The target was a bacterial ester cyclase.

Target sequence: MMSNLSSLEITSEYVAALAAGDTERMNALRTPDFELDFVYGDASASGPLSSEETKQFWPSWLIGFPEMDYEVTRTIAAEDVVVTQWVFMGTHSQPLGPPIFEPVVKPTGRTIMFRGVSIYEISDGLITHETTYLDLATLMVELGIEP

Starting antibody Fv: VH: EVQLVESGGGLVQPGGSLRLSCAASGFTLSTGWMNWVRQAPGKGLEWVGEIKPLRQEYTTHYAESVKGRFTISRDDSKNSLYLQMNSLKTEDTAVYYCARLKEARYYGRNPDDNKAPWGQGTTVTVSS VL: DIVMTQTPLSLSVTPGQPASISCKSSQSLLAQDAATKLNWVLQKPGQSPQRLIYEVSNRDSGVPDRFSGSGSGTDFTLKISRVEAEDVGVYYCMQSLEGTTFGQGTKLEIK

Predicted starting complex, target first:
């Protein structure tokens, strides 16, 4: 059965949950077999994160940026796919650690800003797949990490 | 409490200059598209210009009536917005408001980011 | 520049009766972020302006539900289902897609 909510409405709710740090709501908007194809600068060939790995990923990222903004600057929407261009801005005031960073990145106190593109695939009112590309070079420089 | 307070208005002769300030409290100015809006006596609202937040590279945009004469700047560390007005004309006589006008598709963790405050205004009178 | 045209420019309404204000833009207000950048602002006598409605139909906090916004593309409407004495003032539509442009304003008075 198709949801009454459009793919755009579902994606908008997901992004709002992300910005609010509401990882439980984010989890509720993904399918059990969801995959995150998220590249942040490793040379690993390990493939997309599973749904369970994604549940661990987001709290580890968001704890580092208790004050953050997320702006969608462009949206291309079809019935079952939404593409967003966005800007993340956050103040790095808490440690960033596993599974994303090892060793732990100590708080820099900097407000970091970087851009990206996300592709969301939606079925039956839930997100089944996300592919996300981001300006990792800017992220690394702003966190004080040598690539 | 979210608040914007303008200051720096006054009486100035044509051709003169004046600098207005706008102090924000209760929210972080750096998240907002900030604007100056003016209202001539007995007239409607007229947009003066905008300055975008850091994520939009602090770019500015001005109404044609003030372009080249007015400059908007901000100092996010002081939570303040400024309007430098040069080559003033009698037509610039108005109450000047600072305001946060734009709220689409912006997501922040501070619930006050969804508010669109206007200041109380500061009066600029340009006359001989 | 995007031109915003309001009609009527003046309304005189018996308390308890509905009011409707029309706003037309010279071009679509749909932005690249998929939001329609149309707002309604009220300036009550002797006060600073305040936003009532953003993105066509979303009421700001504290705005009574007798106010509603609708429209799409270039045609927008603000409705007040039952006008009250506190609703007097000047209503402006405002686009925020490309810079900002206000309509001429609609002065609402009680008969």
């Amino acid at each position: 059965m198709m949801s009454n909510l459009s793919s755009l409405e579902i994606t908008s709710e997901y992004v709002a949950a992300l910005a609010a740090g509401d990882t439980e709501r984010m989890n509720a908007l993904r399918t059990p077999d969801f995959e995150l194809d998220f590249v942040y600068g490793d040379a690993s060939a390990s493939g997309p994160l599973s749904s369970e790995e994604t549940k661990q990923f987001w709290p580890s990222w968001l704890i580092g940026f208790p004050e953050m903004d997320y702006e969608v600057t462009r949206t291309i929407a079809a019935e079952d796919v939404v593409v967003t261009q966005w800007v993340f801005m956050g103040t790095h005031s808490q440690p960033l650690g596993p599974p994303i960073f090892e060793p732990v990145v100590k708080p820099t106190g900097r407000t970091i800003m970087f851009r990206g593109v996300s592709i969301y695939e939606i079925s039956d009112g839930l997100i089944t797949h996300e592919t996300t590309y981001l300006d990792l070079a800017t992220l690394m420089v702003e966190l004080g990490i040598e690539p | 409490e979210v608040q914007l307070v303008e200051s720096g208005g006054g009486l100035v002769q044509p051709g003169g200059s004046l600098r207005l300030s706008c102090a924000a409290s209760g929210f972080t100015l750096s998240t907002g598209w900030m604007n100056w809006v003016r209202q001539a006596p007995g007239k409607g609202l007229e947009w003066v210009g905008e300055i975008k937040p850091l994520r939009q590279e602090y770019t500015t945009h001005y109404a044609e009536s003030v372009k080249g004469r007015f400059t908007i700047s901000r100092d996010d560390s002081k939570n303040s917005l400024y309007l430098q007005m040069n080559s003033l004309k009698t037509e610039d006589t108005a109450v000047y408001y600072c305001a946060r006008l734009k709220e689409a598709r912006y997501y922040g963790r501070n619930p006050d980011d969804n508010k669109a405050p206007w200041g109380q205004g500061t009066t600029v009178t340009v006359s001989s | 520049d995007i031109v915003m045209t309001q009609t009527p420019l003046s309304l005189s309404v018996t308390p308890g009766q509905p009011a409707s204000i029309s706003c037309k833009s010279s071009q679509s207000l749909l932005a690249q972020d998929a939001a329609t950048k149309l707002n309604w602002v009220l300036q009550k006598p002797g006060q600073s302006p305040q936003r009532l409605i953003y993105e066509v139909s979303n009421r700001d906090s504290g705005v009574p539900d007798r106010f509603s916004g609708s429209g799409s593309g270039t045609d927008f409407t603000l409705k007040i289902s039952r006008v009250e004495a506190e609703d007097v003032g000047v209503y402006y539509c405002m686009q925020s897609l490309e810079g900002t442009t206000f309509g001429q304003g609609t002065k609402l008075e009680i008969k």

All structures and binding effects described here were predicted by computation, and none was measured experimentally.

## Candidate 1: H:R109I and L:Q32S

The first candidate paired H:R109I with L:Q32S (H: and L: mark the antibody's heavy and light chains, target residues have no prefix, and each chain is numbered sequentially). In CDR-H3, H:R109 lay against A20, G21, P66 and M68 and hydrogen-bonded to the backbones of F65 and M68. In CDR-L1, L:Q32 rested on R74 and shared a backbone hydrogen bond with T75.

The takeaway: predicted binding deteriorated. No reliable pose emerged, so the two effects could not be separated, and the start remained the parent sequence.

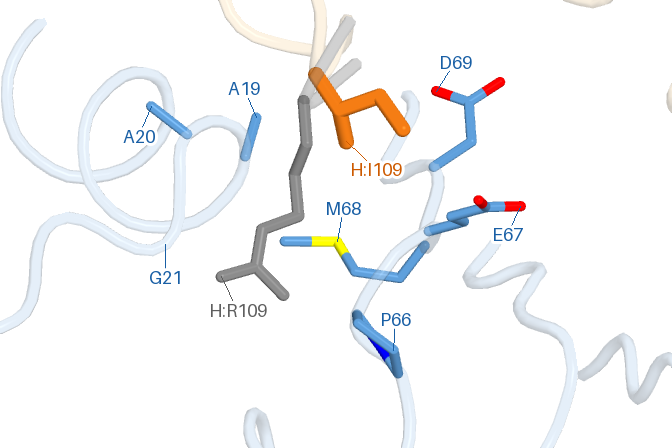
H:R109I near target A19–G21 and P66–D69, with the old side chain gray, the new one orange and target residues blue. Dashes in these pictures mark polar contacts in a single prediction; the text follows the consensus of the predictions, so the two can differ.

## Candidate 2: H:S30N and H:R109G

H:S30N changed a CDR-H1 residue with no consistent target contact, while H:R109G removed the side chain lying along A20, G21, P66 and M68.

This pair was expected to weaken the complex. Its placement was uncertain, but losing arginine's reach and loosening the loop with glycine was a plausible cause.

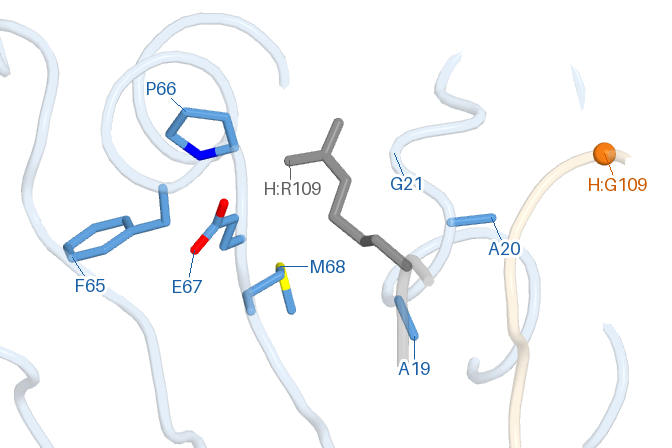
H:R109G overlaid on the parent pose, beside target A19–G21 and F65–M68.

## Candidate 3: H:Y106N and L:Q32N

H:Y106N replaced a CDR-H3 tyrosine that touched and hydrogen-bonded to D69. L:Q32N shortened the glutamine next to R74 and T75.

Together they were predicted to weaken binding. Shorter side chains may have covered less of the target, though there was no dependable structure to check.

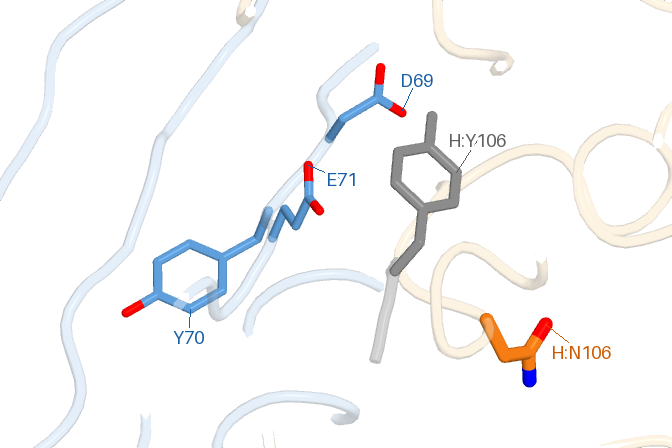
H:Y106N overlaid on the parent pose, with target D69, Y70 and E71.

## Candidate 4: H:R105Y and H:Y107N

H:R105Y and H:Y107N both fell in CDR-H3. H:R105 had hydrogen-bonded to S12 and paired its backbone with V72. H:Y107 had nestled against the helix residues V15, A16 and A19 and against Y70, whose backbone it also bonded.

The two mutations decreased modelled affinity. The binder could not be placed with confidence, but a small polar asparagine seemed a poor substitute for a ring on that hydrophobic patch. H:R105Y may also have contributed.

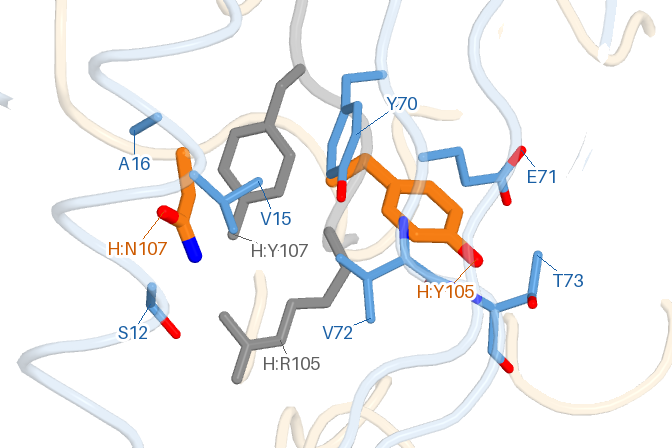
H:R105Y and H:Y107N overlaid on the parent pose, near target S12, V15, A16 and Y70–T73.

## Candidate 5: H:W33Y

H:W33Y exchanged one aromatic for another in CDR-H1, where the tryptophan had made no lasting contact with the target.

Computationally, this binder bound far more favorably than the parent sequence. H:Y33 sat against E71 and hydrogen-bonded to it, probably because its hydroxyl could reach a carboxylate that the indole could not. The mutation was carried forward.

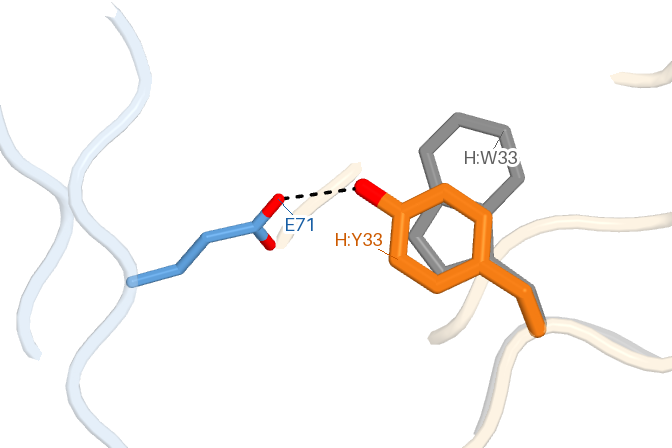
H:W33Y beside target E71.

## Candidate 6: H:T31H and H:Q56H

H:T31H replaced a CDR-H1 threonine that only grazed D69, and H:Q56H replaced a CDR-H2 glutamine hydrogen-bonded to E71.

Here the takeaway was that predicted binding improved. H:H31 contacted and hydrogen-bonded to D69, H:H56 did the same with E71, and neighboring H:R55 gained contact with V87. Histidine likely suited these acidic strand residues by offering both a donor and a flat surface. Neither mutation was tested alone, and both joined the parent sequence.

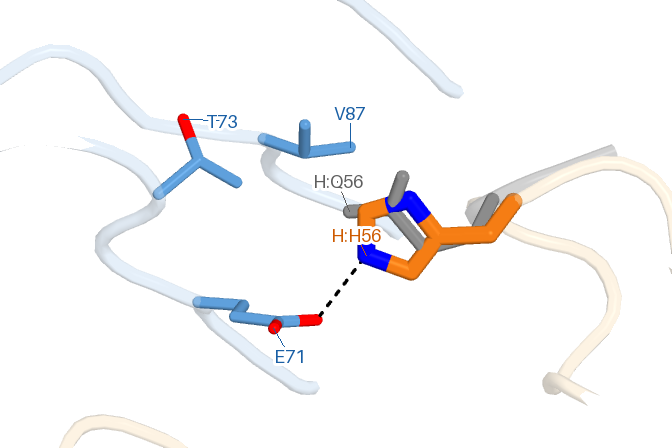
H:Q56H with target E71, T73 and V87.

## Candidate 7: H:R109Y

H:R109Y put a ring in place of the arginine, which now touched A20, P66 and M68 and hydrogen-bonded to the F65 backbone.

The mutation was expected to weaken the complex and was dropped. Tyrosine merely brushed A19, A20 and M68, while H:R105 lost its hold on V72 and H:Y107 lost V15. Apparently the long, flexible arginine had helped seat the whole loop.

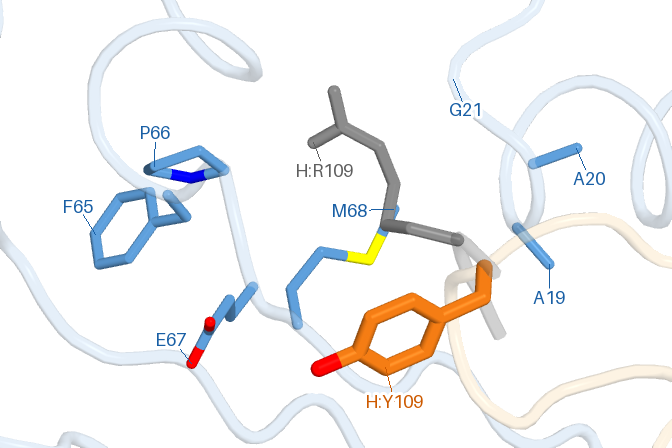
H:R109Y among target A19–G21 and F65–M68.

## Candidate 8: L:A34D

L:A34D introduced a charge in CDR-L1, where alanine had been tucked against target L8 and T75.

It was predicted to weaken binding and was not kept. Aspartate retained the leucine contact but lost T75, suggesting that a carboxylate fitted this partly nonpolar spot less well than a methyl group.

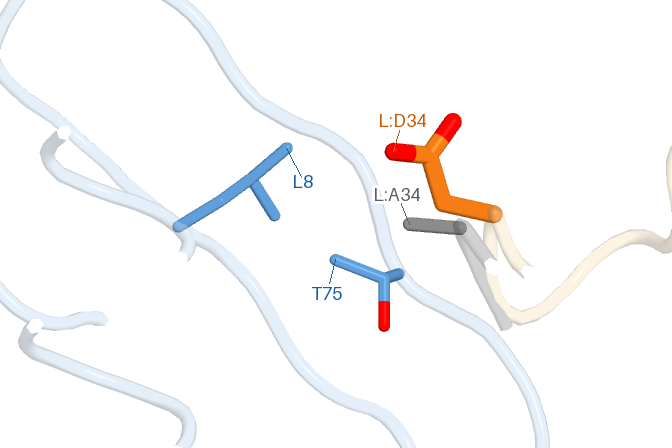
L:A34D next to target L8 and T75.

## Candidate 9: H:H31R and H:R105F

H:H31R replaced the histidine bonded to D69. H:R105F replaced the arginine that lay on V72 and paired with its backbone.

These changes sharply decreased computed affinity, even though H:R31 formed salt bridges with E67 and D69 and L:D33 picked up V72. H:F105 made no stable contact, H:Y107 left V15 and A16, and H:R55 no longer lay against E71. The disturbance to CDR-H3 probably outweighed the new charge pairs, although neither mutation was isolated.

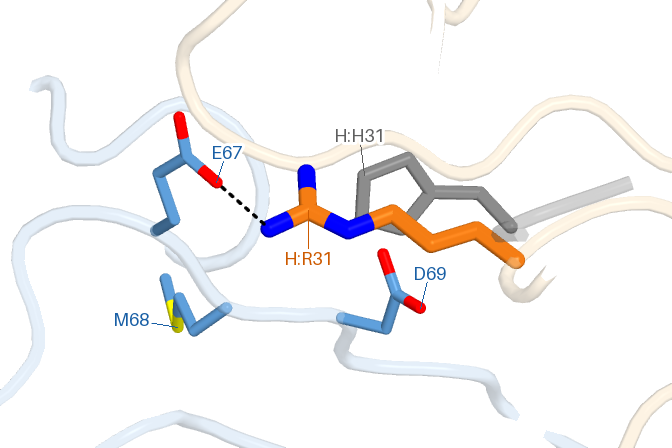
H:H31R with target E67, M68 and D69.

## Candidate 10: L:Q32V and L:A34L

L:Q32V and L:A34L made CDR-L1 more hydrophobic. The glutamine had met R74 and T75, and the alanine had met target L8 and T75.

In the model, this binder compared very unfavorably with the parent sequence. With no trustworthy pose, the cause stayed open. Leucine may have crowded the alanine's site, or branched valine may have strained the backbone pairing.

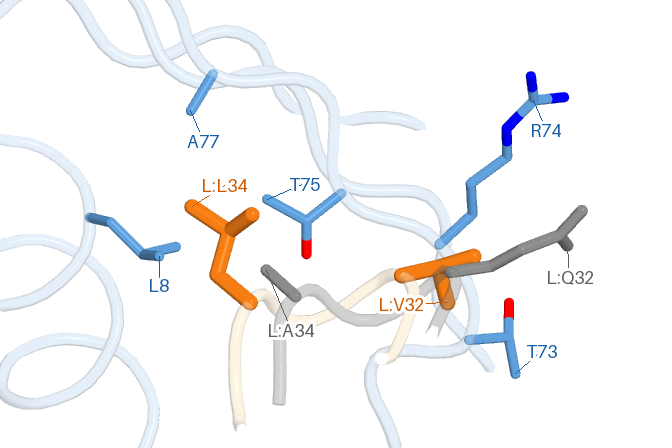
L:Q32V and L:A34L overlaid on the parent pose, near target L8, T73–T75 and A77.

## Candidate 11: H:Y107L and L:D33G

H:Y107L replaced the tyrosine covering V15, A16 and A19 and hydrogen-bonding to S12 and the Y70 backbone. L:D33G altered a CDR-L1 residue whose backbone bonded to T75.

The takeaway: predicted binding deteriorated greatly, leaving no well-defined pose. Leucine lacked the tyrosine's broad ring and hydroxyl, and glycine may have made CDR-L1 too mobile. Either could have been responsible.

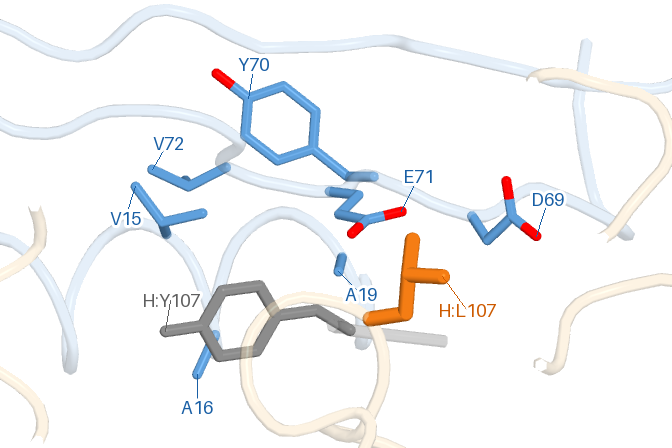
H:Y107L overlaid on the parent pose, with target V15, A16, A19 and D69–V72.

## Candidate 12: H:Y106V and H:G108V

H:Y106V and H:G108V placed valines on both sides of H:Y107. H:Y106 had leaned on D69, and H:G108 had skimmed A19, A20, M68 and D69.

The pair was expected to strengthen the complex substantially, and both entered the parent sequence. H:V106 now contacted E71, while H:V108 still touched the target only lightly. H:R109 gained a hydrogen bond to the A19 backbone, but H:Y107 lost A19, and H:D113 came near the similarly charged E67. These contacts did not fully explain so large a gain. The branched valines may have stiffened the loop in a suitable shape.

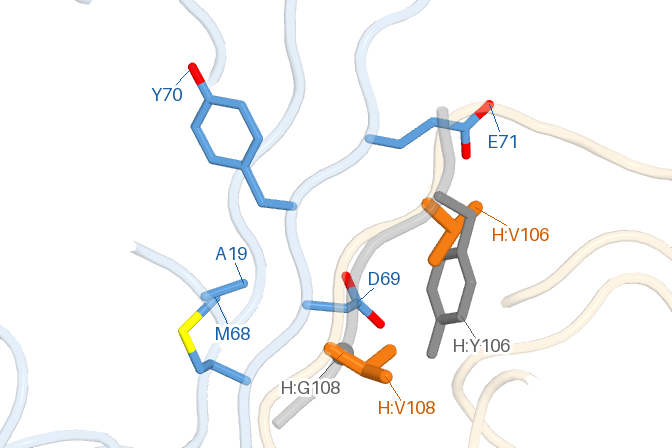
H:Y106V and H:G108V beside target A19 and M68–E71.

## Candidate 13: H:Y33R and L:Q32D

H:Y33R replaced the tyrosine bonded to E71, and L:Q32D replaced the glutamine that met R74 and the T75 backbone.

The combination was predicted to weaken binding severely. Both new charges looked complementary to the target, yet no reliable pose formed, so the contacts offered no explanation.

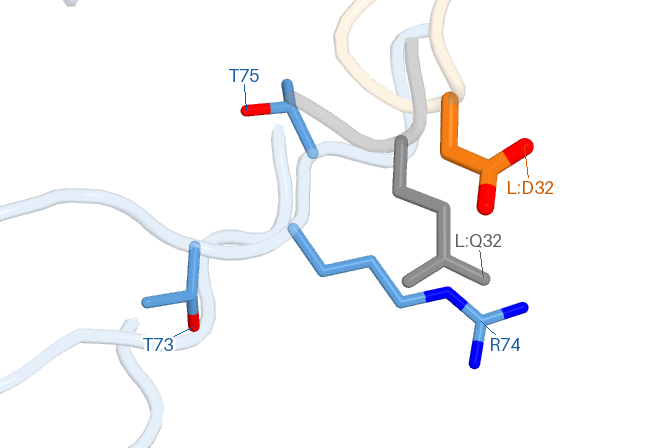
L:Q32D overlaid on the parent pose, with target T73, R74 and T75.

## Candidate 14: L:Q32D

L:Q32D was then made alone, changing the same glutamine beside R74 and T75.

It left modelled affinity about the same, and the parent sequence was retained. Aspartate preserved both the R74 contact and the T75 backbone bond. That pointed to H:Y33R as the likely main liability in candidate 13: at E71, tyrosine's shape seemed to matter more than an opposite charge.

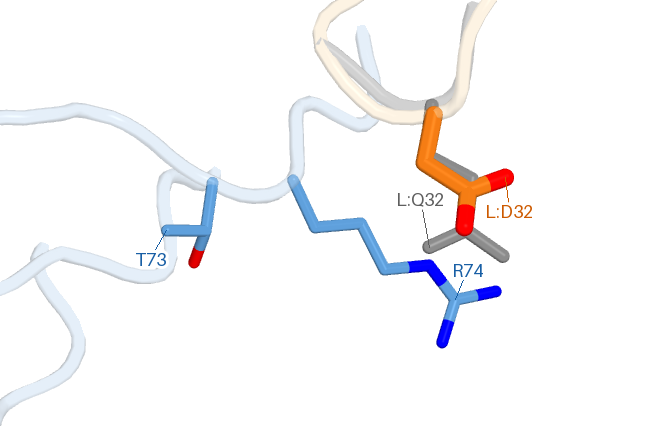
L:Q32D beside target T73 and R74.

## The resulting design

Candidate 12 was the best overall, with far better predicted binding than the start. It carried H:T31H, H:W33Y, H:Q56H, H:Y106V and H:G108V.

Final sequence: VH: EVQLVESGGGLVQPGGSLRLSCAASGFTLSHGYMNWVRQAPGKGLEWVGEIKPLRHEYTTHYAESVKGRFTISRDDSKNSLYLQMNSLKTEDTAVYYCARLKEARVYVRNPDDNKAPWGQGTTVTVSS VL: DIVMTQTPLSLSVTPGQPASISCKSSQSLLAQDAATKLNWVLQKPGQSPQRLIYEVSNRDSGVPDRFSGSGSGTDFTLKISRVEAEDVGVYYCMQSLEGTTFGQGTKLEIK

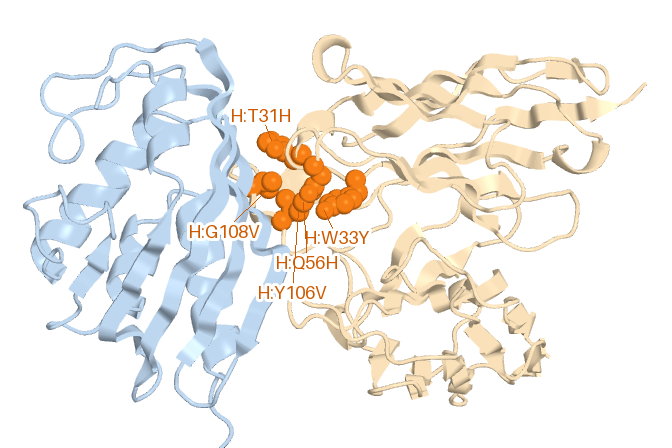
The final complex, with the target pale blue, the binder pale orange and side chains that differ from the start as orange spheres.

## What this target wants

At the acidic strand residues D69 and E71, the predictions favored rings that donate hydrogen bonds: H:Y33 most clearly, and H:H31 and H:H56 as a pair, alongside salt bridges from H:R55.

In CDR-H3, they favored an aromatic H:Y107 against V15 and A16, backbone pairing from H:R105 and H:Y107 to V72 and Y70, and a long H:R109 reaching the target backbone. Valines at H:106 and H:108 were favored together. In CDR-L1, a small nonpolar L:A34 suited target L8 and T75, while L:32 accepted glutamine or aspartate with its backbone bond intact.

The predictions argued against replacing H:R109 or charging L:34. Less directly, through paired mutations, they also argued against replacing H:R105 or H:Y107, making CDR-L1 more hydrophobic, and adding arginines at H:31 or H:33 simply because the target surface was acidic.